Q: The target is a TusE/DsrC/DsvC family sulfur relay protein from Thermanaerosceptrum fracticalcis: MAMARMDREGYLVDWSEWDEEVAQVLARDEGIEHLTEKHWLVISFIRNYYEDFQQIPSLRKICTHTGLNTLEIYRLFPSGPVRGPCRIAGLSSLSGC

The starting antibody Fv, numbered sequentially along each chain (HC heavy, LC light), is: VH: QVQLVQSGAEVKKPGSSVKVSCKASGYSVSVHAIHWVRQAPGQGLEWMGWIVIIVGVAQYNEKFKGRVTITADKSTSTAYMELSSLRSEDTAVYYCARRQRRQYYWGQGTTVTVSS VL: DIQMTQSPSSLSASVGDRVTITCKASQNIDNALAWYQQKPGKAPKSLISSQNTLASGVPSRFSGSGSGTDFTLTISSLQPEDFATYFCQQLSDPPRTFGQGTKVEIK

Modelled complex:
Amino acid sequence: MAMARMDREGYLVDWSEWDEEVAQVLARDEGIEHLTEKHWLVISFIRNYYEDFQQIPSLRKICTHTGLNTLEIYRLFPSGPVRGPCRIAGLSSLSGC
Amino acid sequence: QVQLVQSGAEVKKPGSSVKVSCKASGYSVSVHAIHWVRQAPGQGLEWMGWIVIIVGVAQYNEKFKGRVTITADKSTSTAYMELSSLRSEDTAVYYCARRQRRQYYWGQGTTVTVSS
Amino acid sequence: DIQMTQSPSSLSASVGDRVTITCKASQNIDNALAWYQQKPGKAPKSLISSQNTLASGVPSRFSGSGSGTDFTLTISSLQPEDFATYFCQQLSDPPRTFGQGTKVEIK
């Protein structure tokens, strides 16, 4: 794995360097051994939402667009249902994580 | 850089099915959503659903309840939309579209004509 | 479903005119609104995202404004290549519904 550049809070510095391998590295740092289909559904929604709006979706929008309930999202992302997947999606504290 | 190439026009009878392909090229295609949108002659645009190629699980407009299936083949970077139990009102141009750099890139469209 | 109502459904204008098209959502969609241009026989083309962000290569005469439920697309000085149909789309909640379209015709 090429060395991913992280800020002081552990967020990816350069959005354009994100890929599946970077996501997997960030996930393992979050305590997620393997990204499942449900993980990817949330992560990909957040990335696509940010591409559209330059904003982080609310938890309500994540639930509505993925079909997952809040409990499922909490189980998928130990560090929080928005912060966890936001970081794994390669977004930073400057993006509003 | 981003290109979406769709399969060719189809003429179908009511009650049959159609499967339209959408081959995507460009960087990071597996993680970006592919949307399906149709447009009946002289009408507006209708969102049918989307899929992310790496996810492989689609989300649908409820209007098409049980008639639409959206799939993907990661190895070929191709998304598919299959519409079954065709009716005359399904006559439309079917587009796939992908987002990159805050804009959607659209396929050329696939004309599906449903007539007896 | 969130209904998107565009007005007017059509308009006639001359080159150089200022053109305003409105789009109203049946519920609050914050800034989750995109605008598209479509010419006959062609796929739609992205103009604006997040109600006010121009897509790459779109001339600055196009601008978007509004939030919540009421949105406006403005063409400040209409050019010959701008005669087309314009659509809004909400991206807030699925299904991602479109407005009915506004046809801009040469006077």

A: All structures and binding outcomes here are computed, not measured.

Q: In the first round, would HC V52Q + HC Y104K + LC N31Q make predicted binding worse or better?

A: Worse, by prediction. HC V52 rests against target S44, while the other two positions have no stable contact. Glutamine may be too long or polar there, but the variant's placement is uncertain and the substitutions cannot be separated.

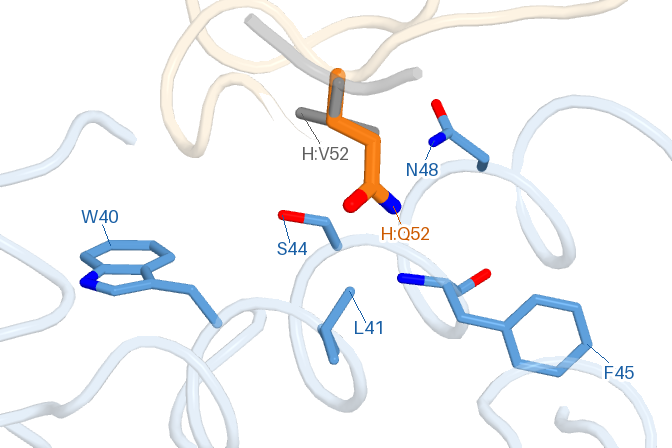
HC V52Q near target S44 and N48, with the old side chain gray, the new orange and target residues blue. Dashes in these pictures mark polar contacts in a single prediction; the text counts only contacts that most of the models share.

Q: Is HC V55T predicted to bind more weakly or strongly than the starting design?

A: More weakly, the model suggests. The valine lies against target W40 and L41. Threonine swaps a methyl for a hydroxyl, probably a poor match for that greasy patch, though no reliable pose emerges.

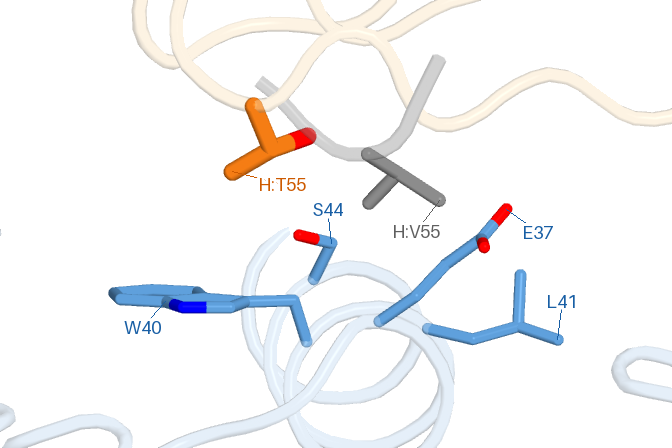
HC V55T near target W40 and L41.

Q: Is HC V52D + LC N31K + LC P94G predicted to be a stronger binder or a weaker one?

A: A weaker one, as modelled, with uncertain placement. Aspartate puts charge where valine met target S44, and glycine removes the proline ring that touched target H65. Either could hurt.

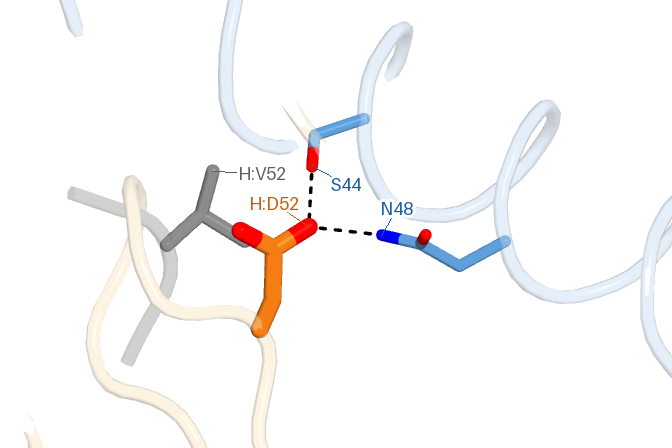
HC V52D near target S44 and N48.

Q: Would HC A33G + HC V55D + HC Y104H worsen or improve computed binding?

A: The prediction is that it worsens, without a dependable pose. Glycine may loosen the backbone that hydrogen-bonds to target N48, and aspartate brings charge to the patch at target W40 and L41.

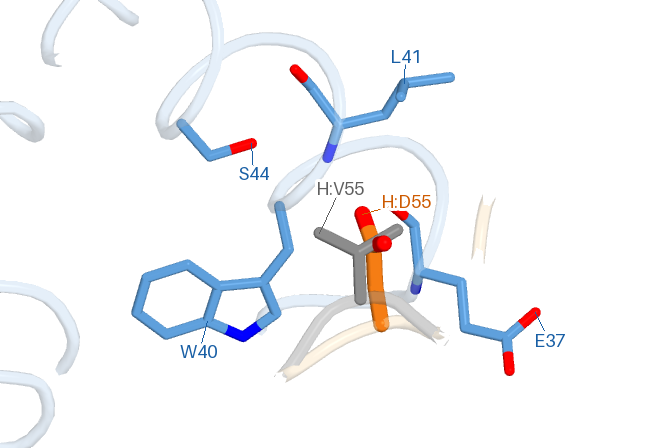
HC V55D, overlaid on the earlier pose, near target W40 and L41.

Q: Is HC V31S + HC A33Q + HC V52N expected to bind more weakly or strongly?

A: More weakly, by prediction. HC V31 touches target W18, and both it and HC A33 bond to target N48 through backbone. All three positions turn polar, perhaps sacrificing nonpolar contact, but the modelled placement is unreliable.

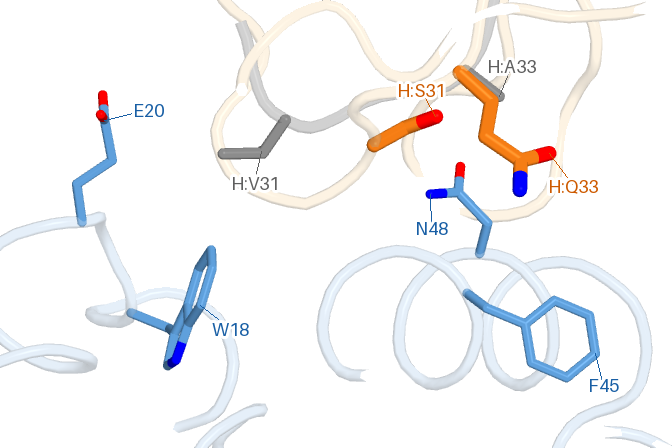
HC V31S + HC A33Q, overlaid on the earlier pose, near target W18 and N48.

Q: Is HC V52I modelled as stronger or weaker?

A: Neither; predicted binding is about equal. Isoleucine preserves the nonpolar character of the valine beside target S44, though its pose is uncertain. The starting design remains the best so far.

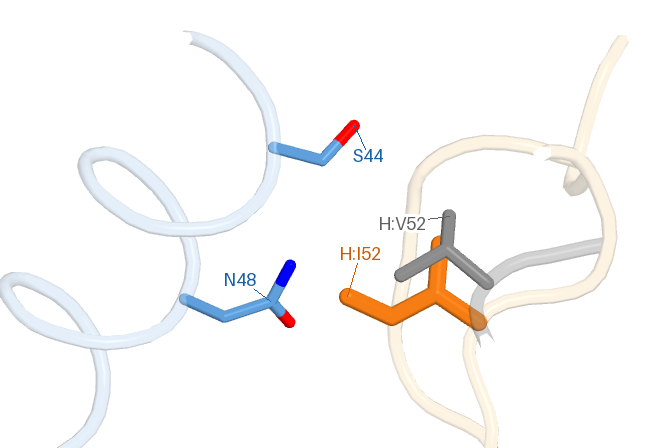
HC V52I near target S44 and N48.

Q: Would HC A33Y make predicted binding worse or better?

A: Far better, as modelled, and it is carried forward. This CDR-H1 position keeps its backbone hydrogen bond to target N48 and now also presses against that residue. The pose shifts: HC Y27 meets target S16, HC S28 bonds to target R47, and HC R102 pairs backbones with target E51. The larger ring apparently helps seat the whole binder.

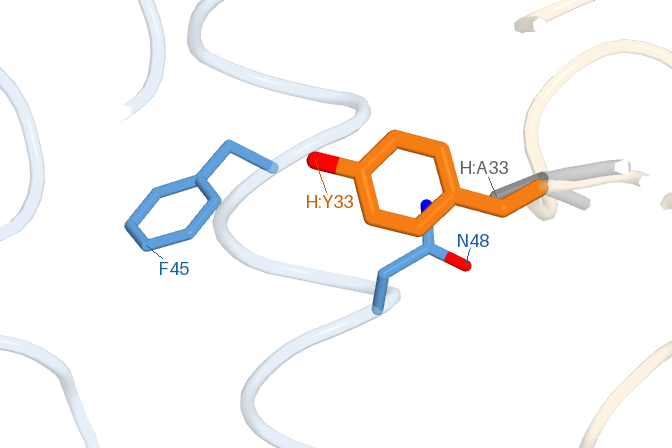
HC A33Y near target F45 and N48.

Q: Is HC S30L + HC V55I + LC A32R predicted to bind more weakly or strongly than the best design so far?

A: More strongly, the model suggests, so all three stay. HC L30 trades a hydrogen bond to target E20 for packing. HC I55 covers target E37, W40 and L41, as valine did. LC R32 keeps contact with target F53 and reaches target Y49 and Q55 with hydrogen bonds, while HC Y33 gains one to target H65. The added bonds plausibly help, but credit cannot be assigned.

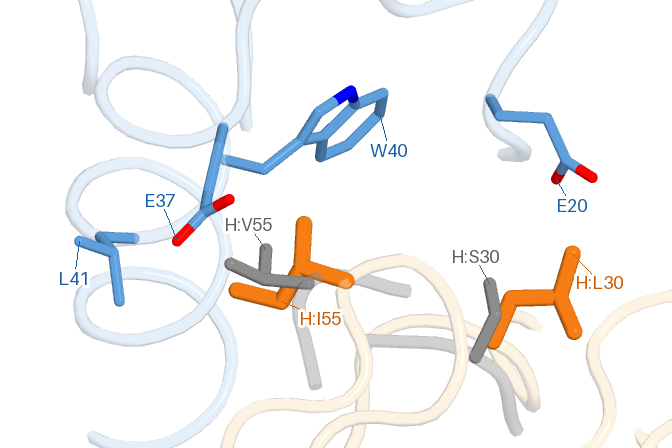
HC V55I + HC S30L near target E20, E37, W40 and L41.

Q: In the next round, is HC L30K + HC H32K + LC S50F predicted to be stronger or weaker?

A: Much weaker, as modelled. HC K32 forms a salt bridge with target E51 and LC F50 meets target D52 and F53. But the histidine's bond to target R47 goes, HC K30 only grazes target E20, and HC Y27 and S28 lose contacts with target W15, E51 and R47. Disturbing CDR-H1 seems to outweigh the gains.

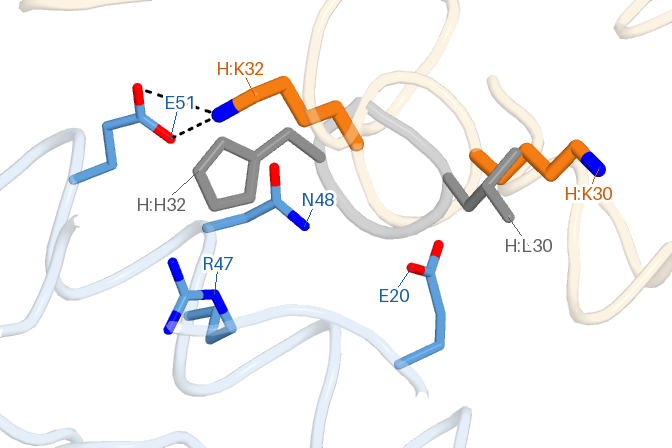
HC H32K + HC L30K near target E20, R47 and E51.

Q: Would HC V57Y + HC R101K + LC S92Y worsen or improve computed binding?

A: It is predicted to improve, and all three are kept. HC Y57 still contacts target L41, HC K101 retains the backbone bond to target E51, and LC Y92 newly brushes target K61. Such small contact changes do not clearly explain the gain.

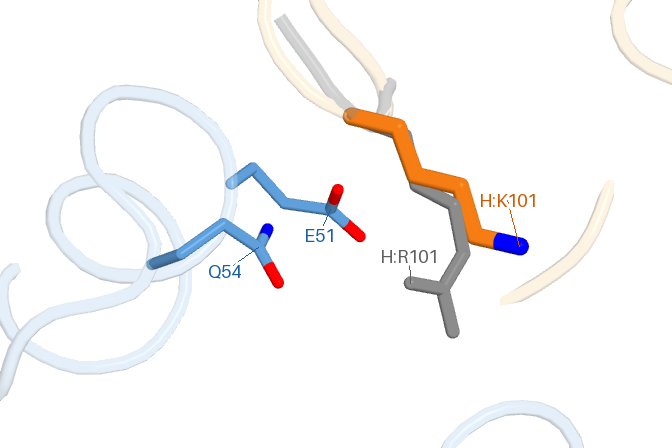
HC R101K near target E51 and Q54.

Q: Is HC I55R + LC Y92R + LC R96Q expected to bind more weakly or strongly?

A: Far more weakly, the model suggests, with no trustworthy pose. Glutamine cannot replace the salt bridge from LC R96 to target D52. The new arginines bring positive charge near target W40 and L41, and near the like-charged target K61. Any of these could contribute.

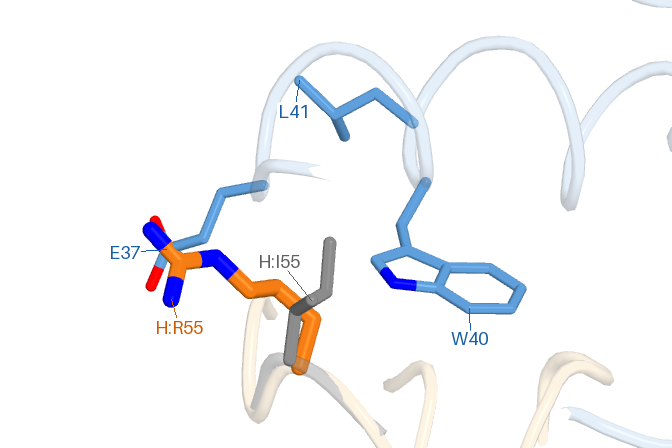
HC I55R, overlaid on the earlier pose, near target E37, W40 and L41.

Q: Is HC I54V + HC R102Y + LC R32Y modelled as stronger or weaker?

A: Much weaker, by prediction. The shorter HC V54 loses target W40. HC Y102 adds packing on target D52 and F53 but loses the backbone bond to target E51. LC Y32 gains target K61 and keeps the bond to target Y49, but not Q55. CDR-H1 also loses contacts, so the extra aromatic packing appears not to compensate.

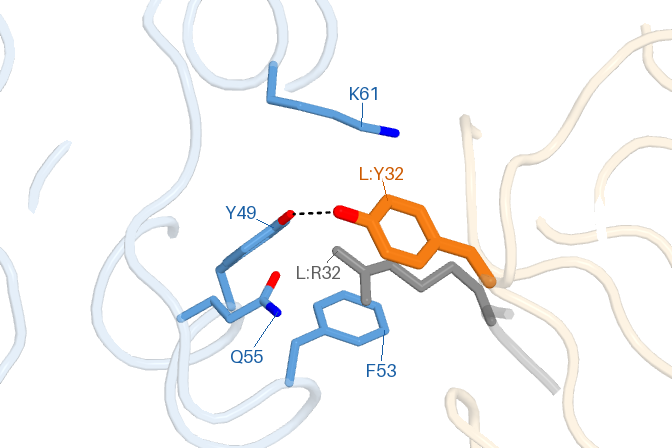
LC R32Y near target Y49, F53, Q55 and K61.

Q: Would HC Q100R make predicted binding worse or better?

A: Neither, as modelled, so it is not kept. Both residues only skim target E51, and no salt bridge forms despite the opposite charges. HC S28 loses contact with target W18, at no evident cost.

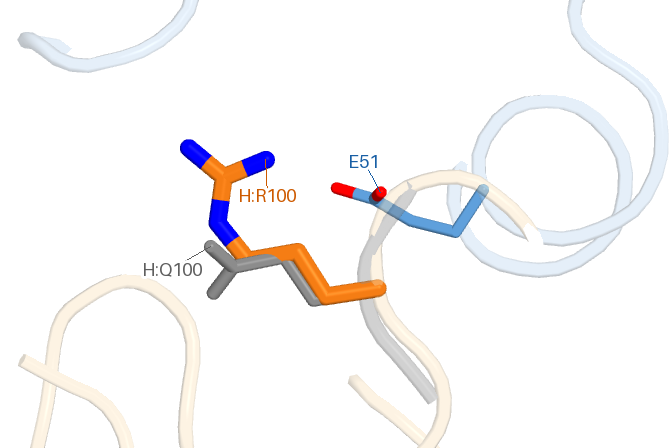
HC Q100R near target E51.

Q: Is HC S28D + HC K101N + LC R32M predicted to bind more weakly or strongly?

A: More weakly, the model suggests. HC D28 makes a salt bridge with target R47, HC K74 gains one with target E20, and HC N101 keeps its backbone bond. However, LC M32 lies against target Y49 and F53 without arginine's hydrogen bonds, and HC L30, H32 and V52 lose contacts. Those losses may dominate.

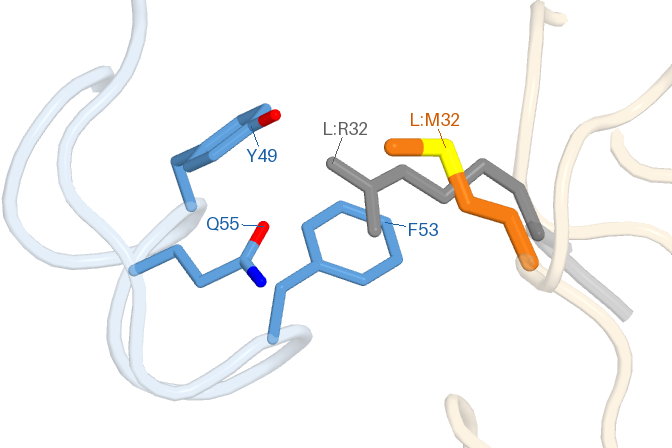
LC R32M near target Y49, F53 and Q55.

Q: Is HC I54V + LC R32N + LC L91F expected to be stronger or weaker?

A: Much weaker, by prediction. HC V54 loses target E20 and hardly reaches W40. LC N32 keeps target F53 but seems too short to bond with Y49 and Q55. LC F91 contacts target D52 instead of F53. HC V31 gains a backbone bond to target S44, apparently too little to offset this.

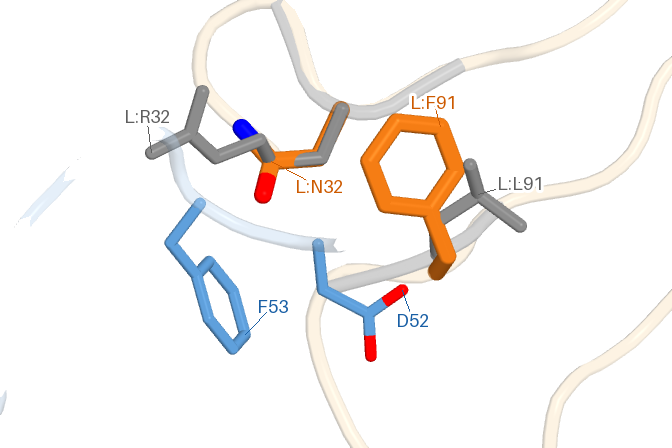
LC R32N + LC L91F, with the old binder overlaid on the new pose, near target D52 and F53.

Q: Which design is best overall?

A: The one carrying HC S30L + HC A33Y + HC V55I + HC V57Y + HC R101K + LC A32R + LC S92Y. It has a confidently modelled interface and far better predicted binding than the start: VH: QVQLVQSGAEVKKPGSSVKVSCKASGYSVLVHYIHWVRQAPGQGLEWMGWIVIIIGYAQYNEKFKGRVTITADKSTSTAYMELSSLRSEDTAVYYCARRQKRQYYWGQGTTVTVSS VL: DIQMTQSPSSLSASVGDRVTITCKASQNIDNRLAWYQQKPGKAPKSLISSQNTLASGVPSRFSGSGSGTDFTLTISSLQPEDFATYFCQQLYDPPRTFGQGTKVEIK

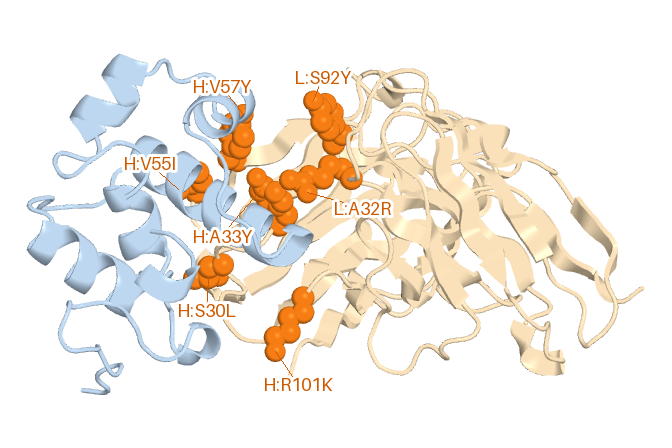
The final complex, target pale blue and binder pale orange, with side chains changed from the start as orange spheres.

Q: What does this target want from a binder?

A: The predictions favor tyrosine at HC 33 against target N48, the clearest single gain, within a CDR-H1 that holds target W18, R47 and E51. They favor branched nonpolar side chains at HC 52, 54 and 55, along target S44, W40 and L41. Around target D52 and F53, the favored design has salt bridges from HC R99 and LC R96, packing from LC L91, and a long hydrogen-bond donor, LC R32, reaching target Y49 and Q55.

They disfavor polar residues at HC 52 and 55, shortening HC I54, and replacing LC R32 or R96, though of these only HC V55T appears alone. They also weigh against trading established hydrogen bonds and packing for a new salt bridge or aromatic contact.